# Side-chain swaps in a minibinder against a Mariprofundus exonuclease

The target is an exonuclease from Mariprofundus sp. NF.

Target sequence: MITILDFEASGLEPDSYPIQVAWNVGDEITSFLINPMTADDWDWWSSESELVHGIPRDFLIEHGSHIQDVAAAMVEHLSGTLVYSDAVSFDSFWCRRLFDAAGVQDKLLWRDFWFRINEGRPDSIPSSISWECGEWRRQLKQEALRNVILPEHKADNDVRIRMEIFRLATSG

Starting binder: RLVLVKVFFLDGKLILELEDGDDVYAFIEVDGEFSLVPFINDGEPPDELVDLMRDVFKKFKDVDFDDDDVFDFEVEL

Structure prediction before any mutation:
């Protein structure tokens, strides 16, 4: 099983910051809500993004972990390993925001999740860069959603769904 | 040269990424308009990449996307 990581963020704007992170090591999932008050100037908030992830900012303040605890766990579990994300440019940015705020200088080794899934494409699809490959990946996700009966748009649930997508792509 | 194009949704927003060698540019769609995502790359994309972004958007604006859809392809410039 590859290591998959997902962030939820306060929004998609330059002042955005991570609010939830999850990843797997083997079959075990680690997940944190992140308290934005433990970082300096993490005040930006998108009501549109909240409609998607469903996590009020006040809930993060009350229940979220300290940024230093989250960053320390990420370094302990993920440093020196390949980390797969479906949005590497965004997730690596939010990771850097977290590590900078926590005073951590480590860097993770990012890989694209969907490019990894493309390696499992059927022989009937001659190019990984095609509409047909895109439709095959969509069918994998639909099957994974049927097998993993969890709501999307929570980082831990999204990691479980992508673990199933990877299992389906590599079991044939 | 080859430019890798990725089209996907993030938080219900349509994202268009262009990878040109070591340079990655991301564009986000809001109300029918695309804007550069400056924290991905704060540099100004070359005009030919902006033209490519518009051409890709034109292809996908009439397509009935599911939020689960992820498409990637290469374009030769």

All structures and outcomes here are model predictions, not experimental results.

## 1. K6->Y + I15->L + F71->Y

In the starting binder, the first incumbent, strand residue K6 hydrogen-bonds to the target's D86 backbone and pairs with its D112. I15 contacts target F90, and F71 contacts target W131 and G134. This mutant is predicted to bind far less tightly. No reliable pose emerges, though losing the lysine's charge pairing could contribute.

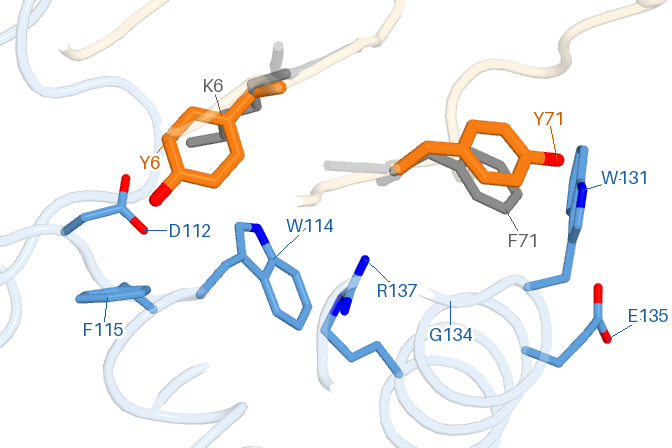
K6->Y and F71->Y with target D112, W114 and W131, showing old side chains in gray, new ones in orange and target residues in blue. Here and below, any dashes link polar atoms that lie close in one sampled model; only those that persist from model to model count as bonds in the text.

## 2. L10->F

Binder L10, on the first strand, rests against target L12 and F90. L10->F greatly weakens predicted binding. The complex is too uncertain to show whether the larger ring is a poor fit here.

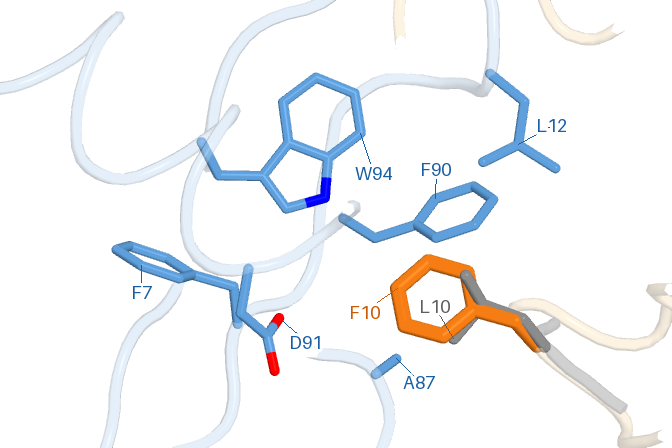
L10->F with target L12, A87, F90 and W94.

## 3. F71->H + F73->M + E74->K

On the binder's last strand, F71 meets target W131 and G134, while F73 grazes target I129 and E74 lies against it. The mutant is predicted to be a looser binder than the incumbent. H71 and K74 hold no stable contact, M73 remains marginal, and binder L4 leaves target F115. Polar histidine probably suits the tryptophan surface less well than phenylalanine.

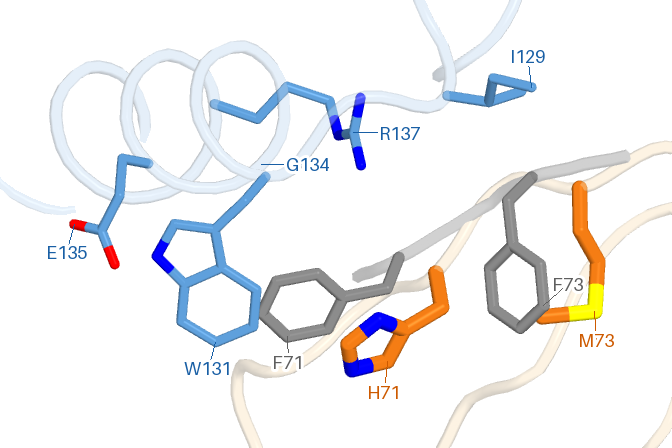
F71->H and F73->M with target I129, W131 and G134.

## 4. E17->H + F39->V + D72->Q

Binder E17 hydrogen-bonds to target S89, and loop residue F39 covers target E13, P14, F90 and F93. D72 touches target F115 and forms a salt bridge with target R137. Predicted binding is far worse than the incumbent's. Without a dependable pose, the smaller side chain at 39 is only one possible cause.

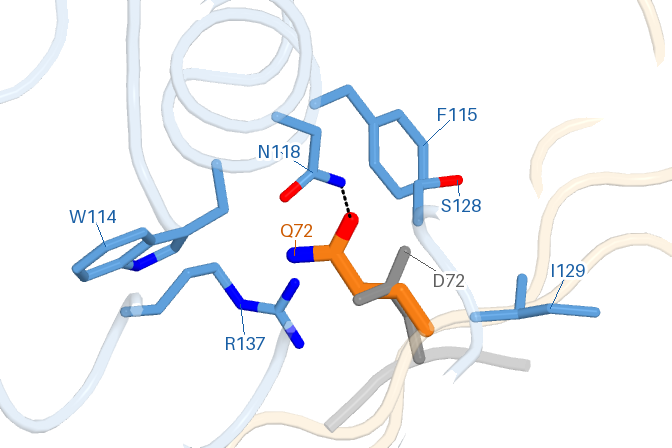
D72->Q with target F115, N118 and R137.

## 5. E19->F + I40->A + K59->M

Binder E19, on a strand, and K59, in the helix, have no lasting target contact, while loop residue I40 lies on target S89 and F90. The modelled interface becomes stronger, and this mutant becomes the incumbent. F19 reaches target F115, A40 only brushes target S89, and M59 stays uninvolved. The added aromatic packing may outweigh the trimmed isoleucine, but no swap is isolated.

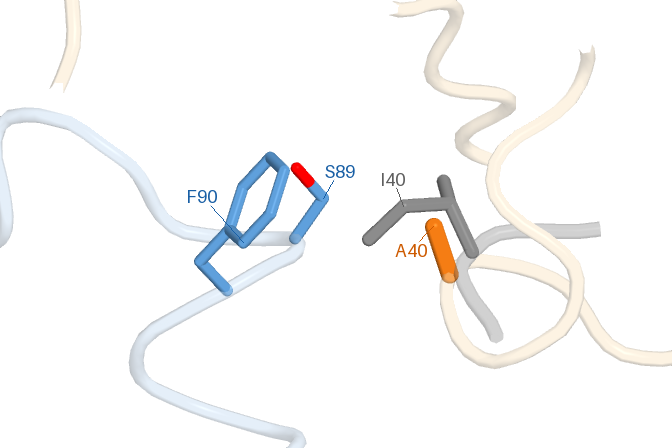
I40->A with target S89 and F90.

## 6. R54->E

Binder R54 sits in the helix without a stable target partner. The mutant is expected to bind about as tightly as the incumbent, which stays. E54 also finds no partner, which probably explains why reversing the charge matters little.

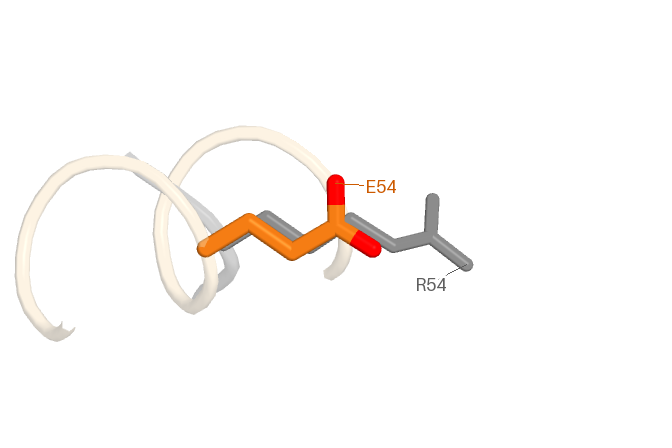
R54->E, with no target residue close enough to draw.

## 7. D11->K + F71->L + E74->K

Binder loop residue D11 touches target L12 and V52 and hydrogen-bonds to target S49, near the like-charged target E8. F71 lies on target W131, and E74 skims target I129. These swaps weaken predicted binding. K11 forms a salt bridge with target E8 but gives up S49 and V52. L71 leaves the tryptophan and K74 disengages, so the new charge pair apparently cannot offset the losses.

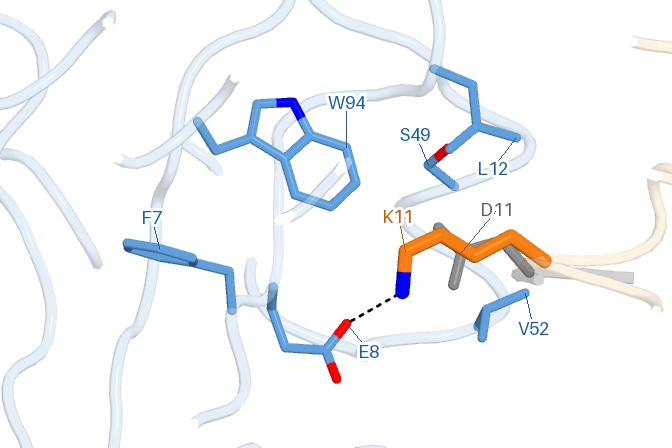
D11->K with target E8, L12, S49 and V52.

## 8. I28->E + F60->N + V70->L

Binder I28 touches target L12, and F60 has no persistent contact in this incumbent. V70 rests on target W114, its backbone hydrogen-bonded to target R137. The result is a looser predicted binder. E28 and N60 do not engage, and L70 keeps the packing but loses the hydrogen bond. Replacing two hydrophobic residues with polar ones may also unsettle the binder's fold.

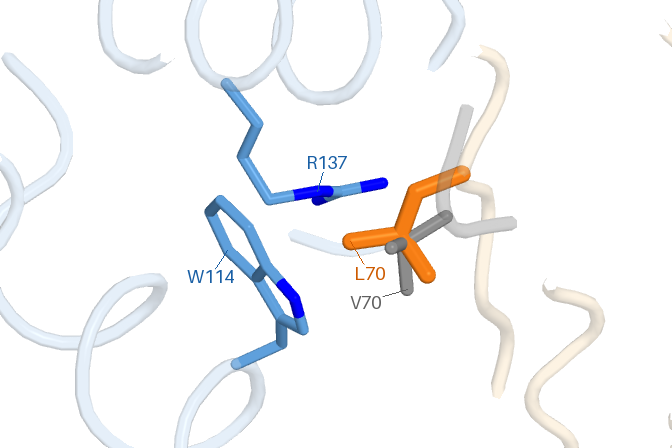
V70->L with target W114 and R137.

## 9. F8->Y + L10->F + D68->R

Binder F8 contacts target A87, and L10 contacts target L12, A87 and F90. Loop residue D68 pairs with target K141 and hydrogen-bonds to target Q142, close to target E152. Computed binding is far worse than the incumbent's. Y8 keeps its contact, F10 adds target W94, and R68 trades its old partners for a salt bridge with target E152. Losing those partners or burying the tyrosine hydroxyl could be costly, but the contacts do not settle which.

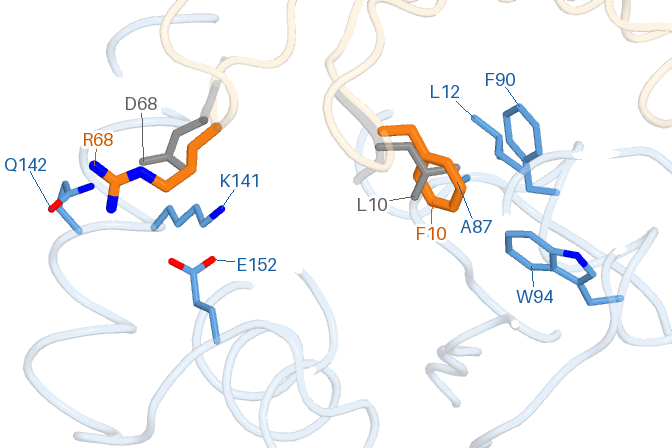
L10->F and D68->R with target F90, W94, K141 and E152.

## 10. D72->L

Binder D72, on the last strand, touches target F115, hydrogen-bonds to target N118 and pairs with target R137. Under this swap the predicted interface becomes stronger, and the mutant takes over as incumbent. L72 packs against target W114, F115, N118 and R137. Nonpolar contact with the rings and the arginine's aliphatic stem seems worth more here than a charge pair.

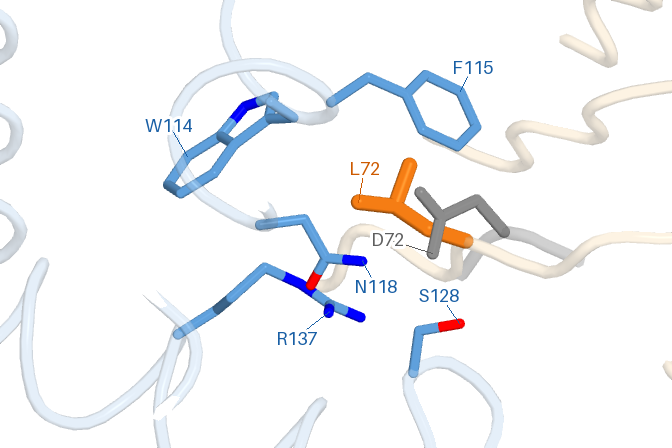
D72->L with target W114, F115, N118 and R137.

## 11. L10->F + N41->S + F73->Y

Binder L10 meets target L12, A87 and F90, loop residue N41 has no regular partner, and F73 rests on target I129. This mutant is predicted to bind more tightly, and it becomes the incumbent. F10 adds target W94, Y73 retains its contact, and S41 stays free. Elsewhere, binder F39, A40 and F60 gain target L12, F90 and W131, respectively. Since L10->F also appears in the much poorer mutants 2 and 9, any benefit from the ring probably depends on the surrounding sequence.

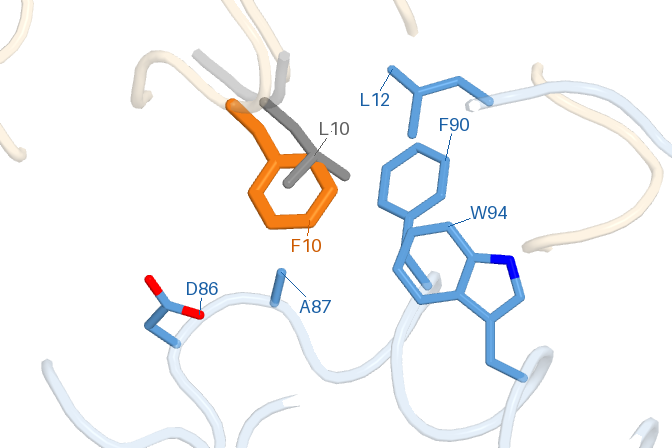
L10->F with target L12, A87, F90 and W94.

## 12. D11->W + E17->I + V70->F

Binder D11 touches target L12, and E17 hydrogen-bonds to the target's V88 backbone and to S89. V70 contacts target W114 and bonds through its backbone to target R137. These swaps sharply weaken predicted binding. W11 spreads across target residues including E8, V52, H53 and W94, but I17 and F70 lose the hydrogen bonds. Extra bulk apparently fails to replace those polar anchors.

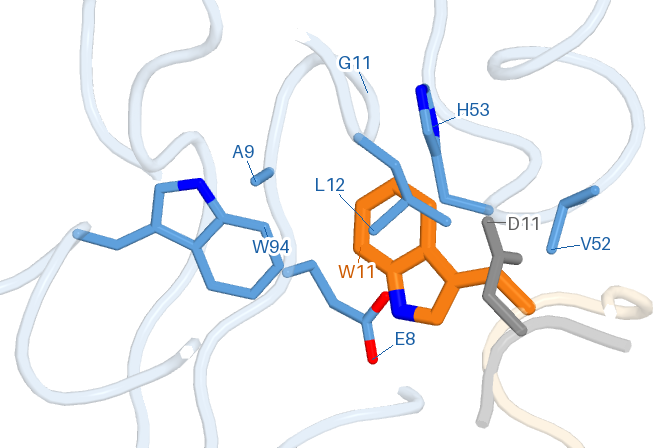
D11->W with target E8, L12, V52, H53 and W94.

## 13. F8->V + F39->V + F71->M

Binder F8 meets target A87, F39 spans target L12, E13, P14, F90 and F93, and F71 meets target W131. The mutant is predicted to be a much looser binder. V8 loses contact, and M71 leaves the tryptophan. V39 keeps only target P14 and F93 from that patch, although its backbone bonds to target R96. Removing the rings probably leaves both hydrophobic surfaces poorly covered.

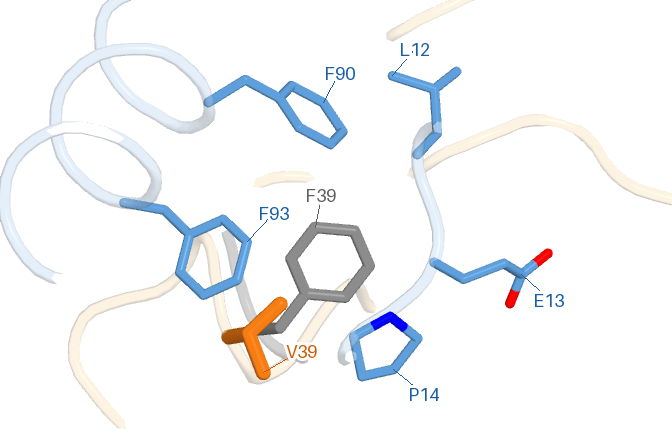
F39->V with target L12, E13, P14, F90 and F93.

## 14. F60->D + D67->E + L72->H

Binder F60 now lies on target W131, D67 grazes target K141, and L72 occupies the site around target W114 and F115. Modelled binding is worse than the incumbent's. D60 and E67 make no lasting contact, while H72 stays in the site and hydrogen-bonds to target N118. Greater polarity beside the target's aromatic residues is a likely cost.

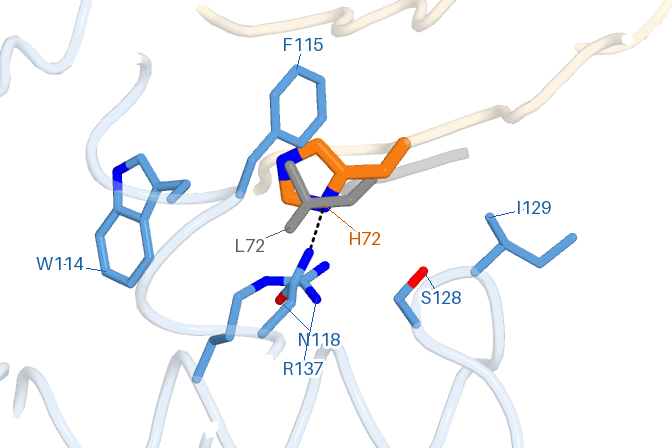
L72->H with target W114, F115, N118 and R137.

## 15. K6->R + L72->Y + Y73->K

Binder K6 engages target D86 and D112, L72 contacts target W114, F115, N118 and R137, and Y73 touches target I129. The predicted interface becomes far weaker. R6 and K73 keep their partners, but Y72 leaves target W114 and N118 and reaches target S128. Tyrosine may be too large for this site, though the other swaps could contribute.

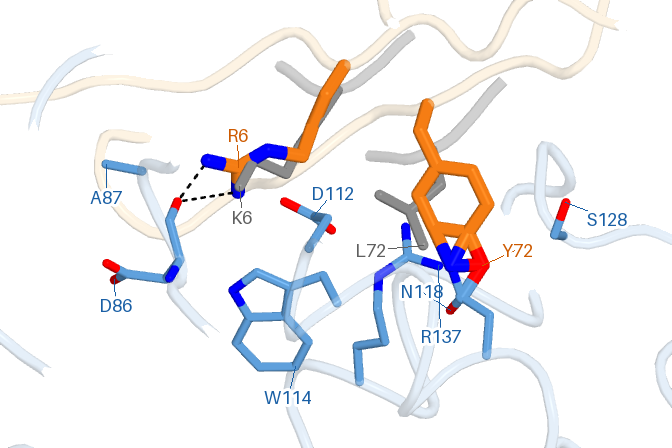
L72->Y and K6->R with target D86, D112, W114, S128 and R137.

## 16. D67->E

Binder D67 sits in a loop, only just reaching target K141. The mutant is expected to bind about as tightly as the incumbent, which stays. E67 gains a backbone hydrogen bond to target K141, with little apparent benefit. This suggests that the loss in mutant 14 comes from its other swaps.

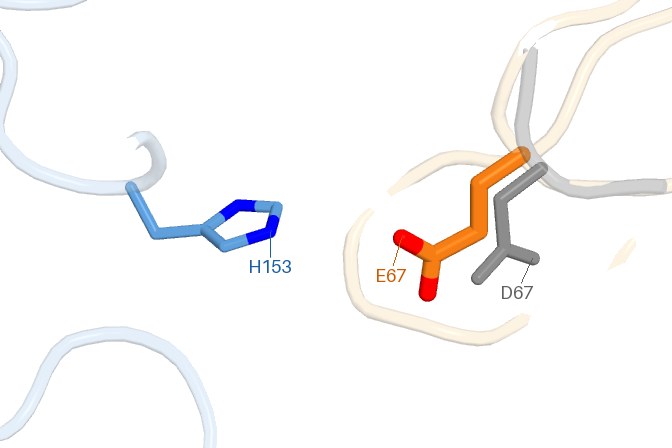
D67->E with target H153.

## What the predictions favor

The best design is mutant 11, which accumulates E19->F + I40->A + K59->M, D72->L, and L10->F + N41->S + F73->Y. Its interface is confidently modelled, and its predicted binding is far better than the starting binder's.

Final binder: RLVLVKVFFFDGKLILELFDGDDVYAFIEVDGEFSLVPFASDGEPPDELVDLMRDVFKMFKDVDFDDDDVFLYEVEL

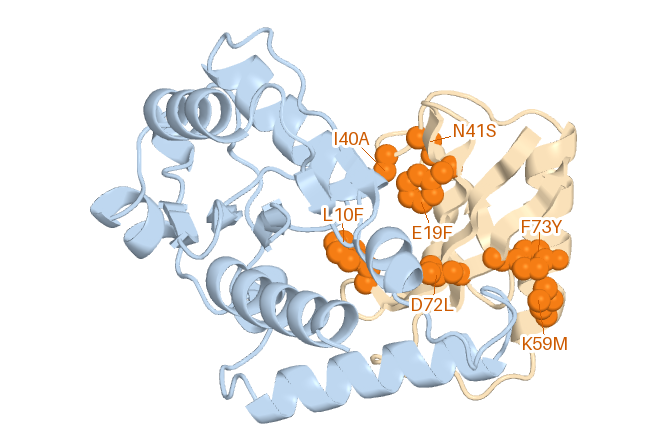
The final complex, with the target in pale blue, the binder in pale orange and the changed side chains as orange spheres.

The predictions favor hydrophobic cover on two target surfaces. Binder F8, F10, I15 and F39 cover the region around target L12, A87, F90 and F93, although phenylalanine at 10 succeeds only alongside other swaps. Around target W114, F115 and W131, the favored binder residues are a compact V70, aromatic F60 and F71, and aliphatic L72. Leucine in place of aspartate at 72 is the only gain traced to a single swap.

The favored designs also keep their polar anchors: binder K6 with target D86 and D112, binder E17 with target V88 and S89, and the acidic binder loop at 66 to 69 with target R138 and K141. Binder position 54 tolerates a charge reversal, and 67 accepts either acid.

Changes to avoid include shrinking binder F39, replacing F71, putting histidine or tyrosine at 72, and giving up the hydrogen bonds of E17 or V70, though each is tested only in combination. A new salt bridge or a broader contact does not by itself ensure better predicted binding.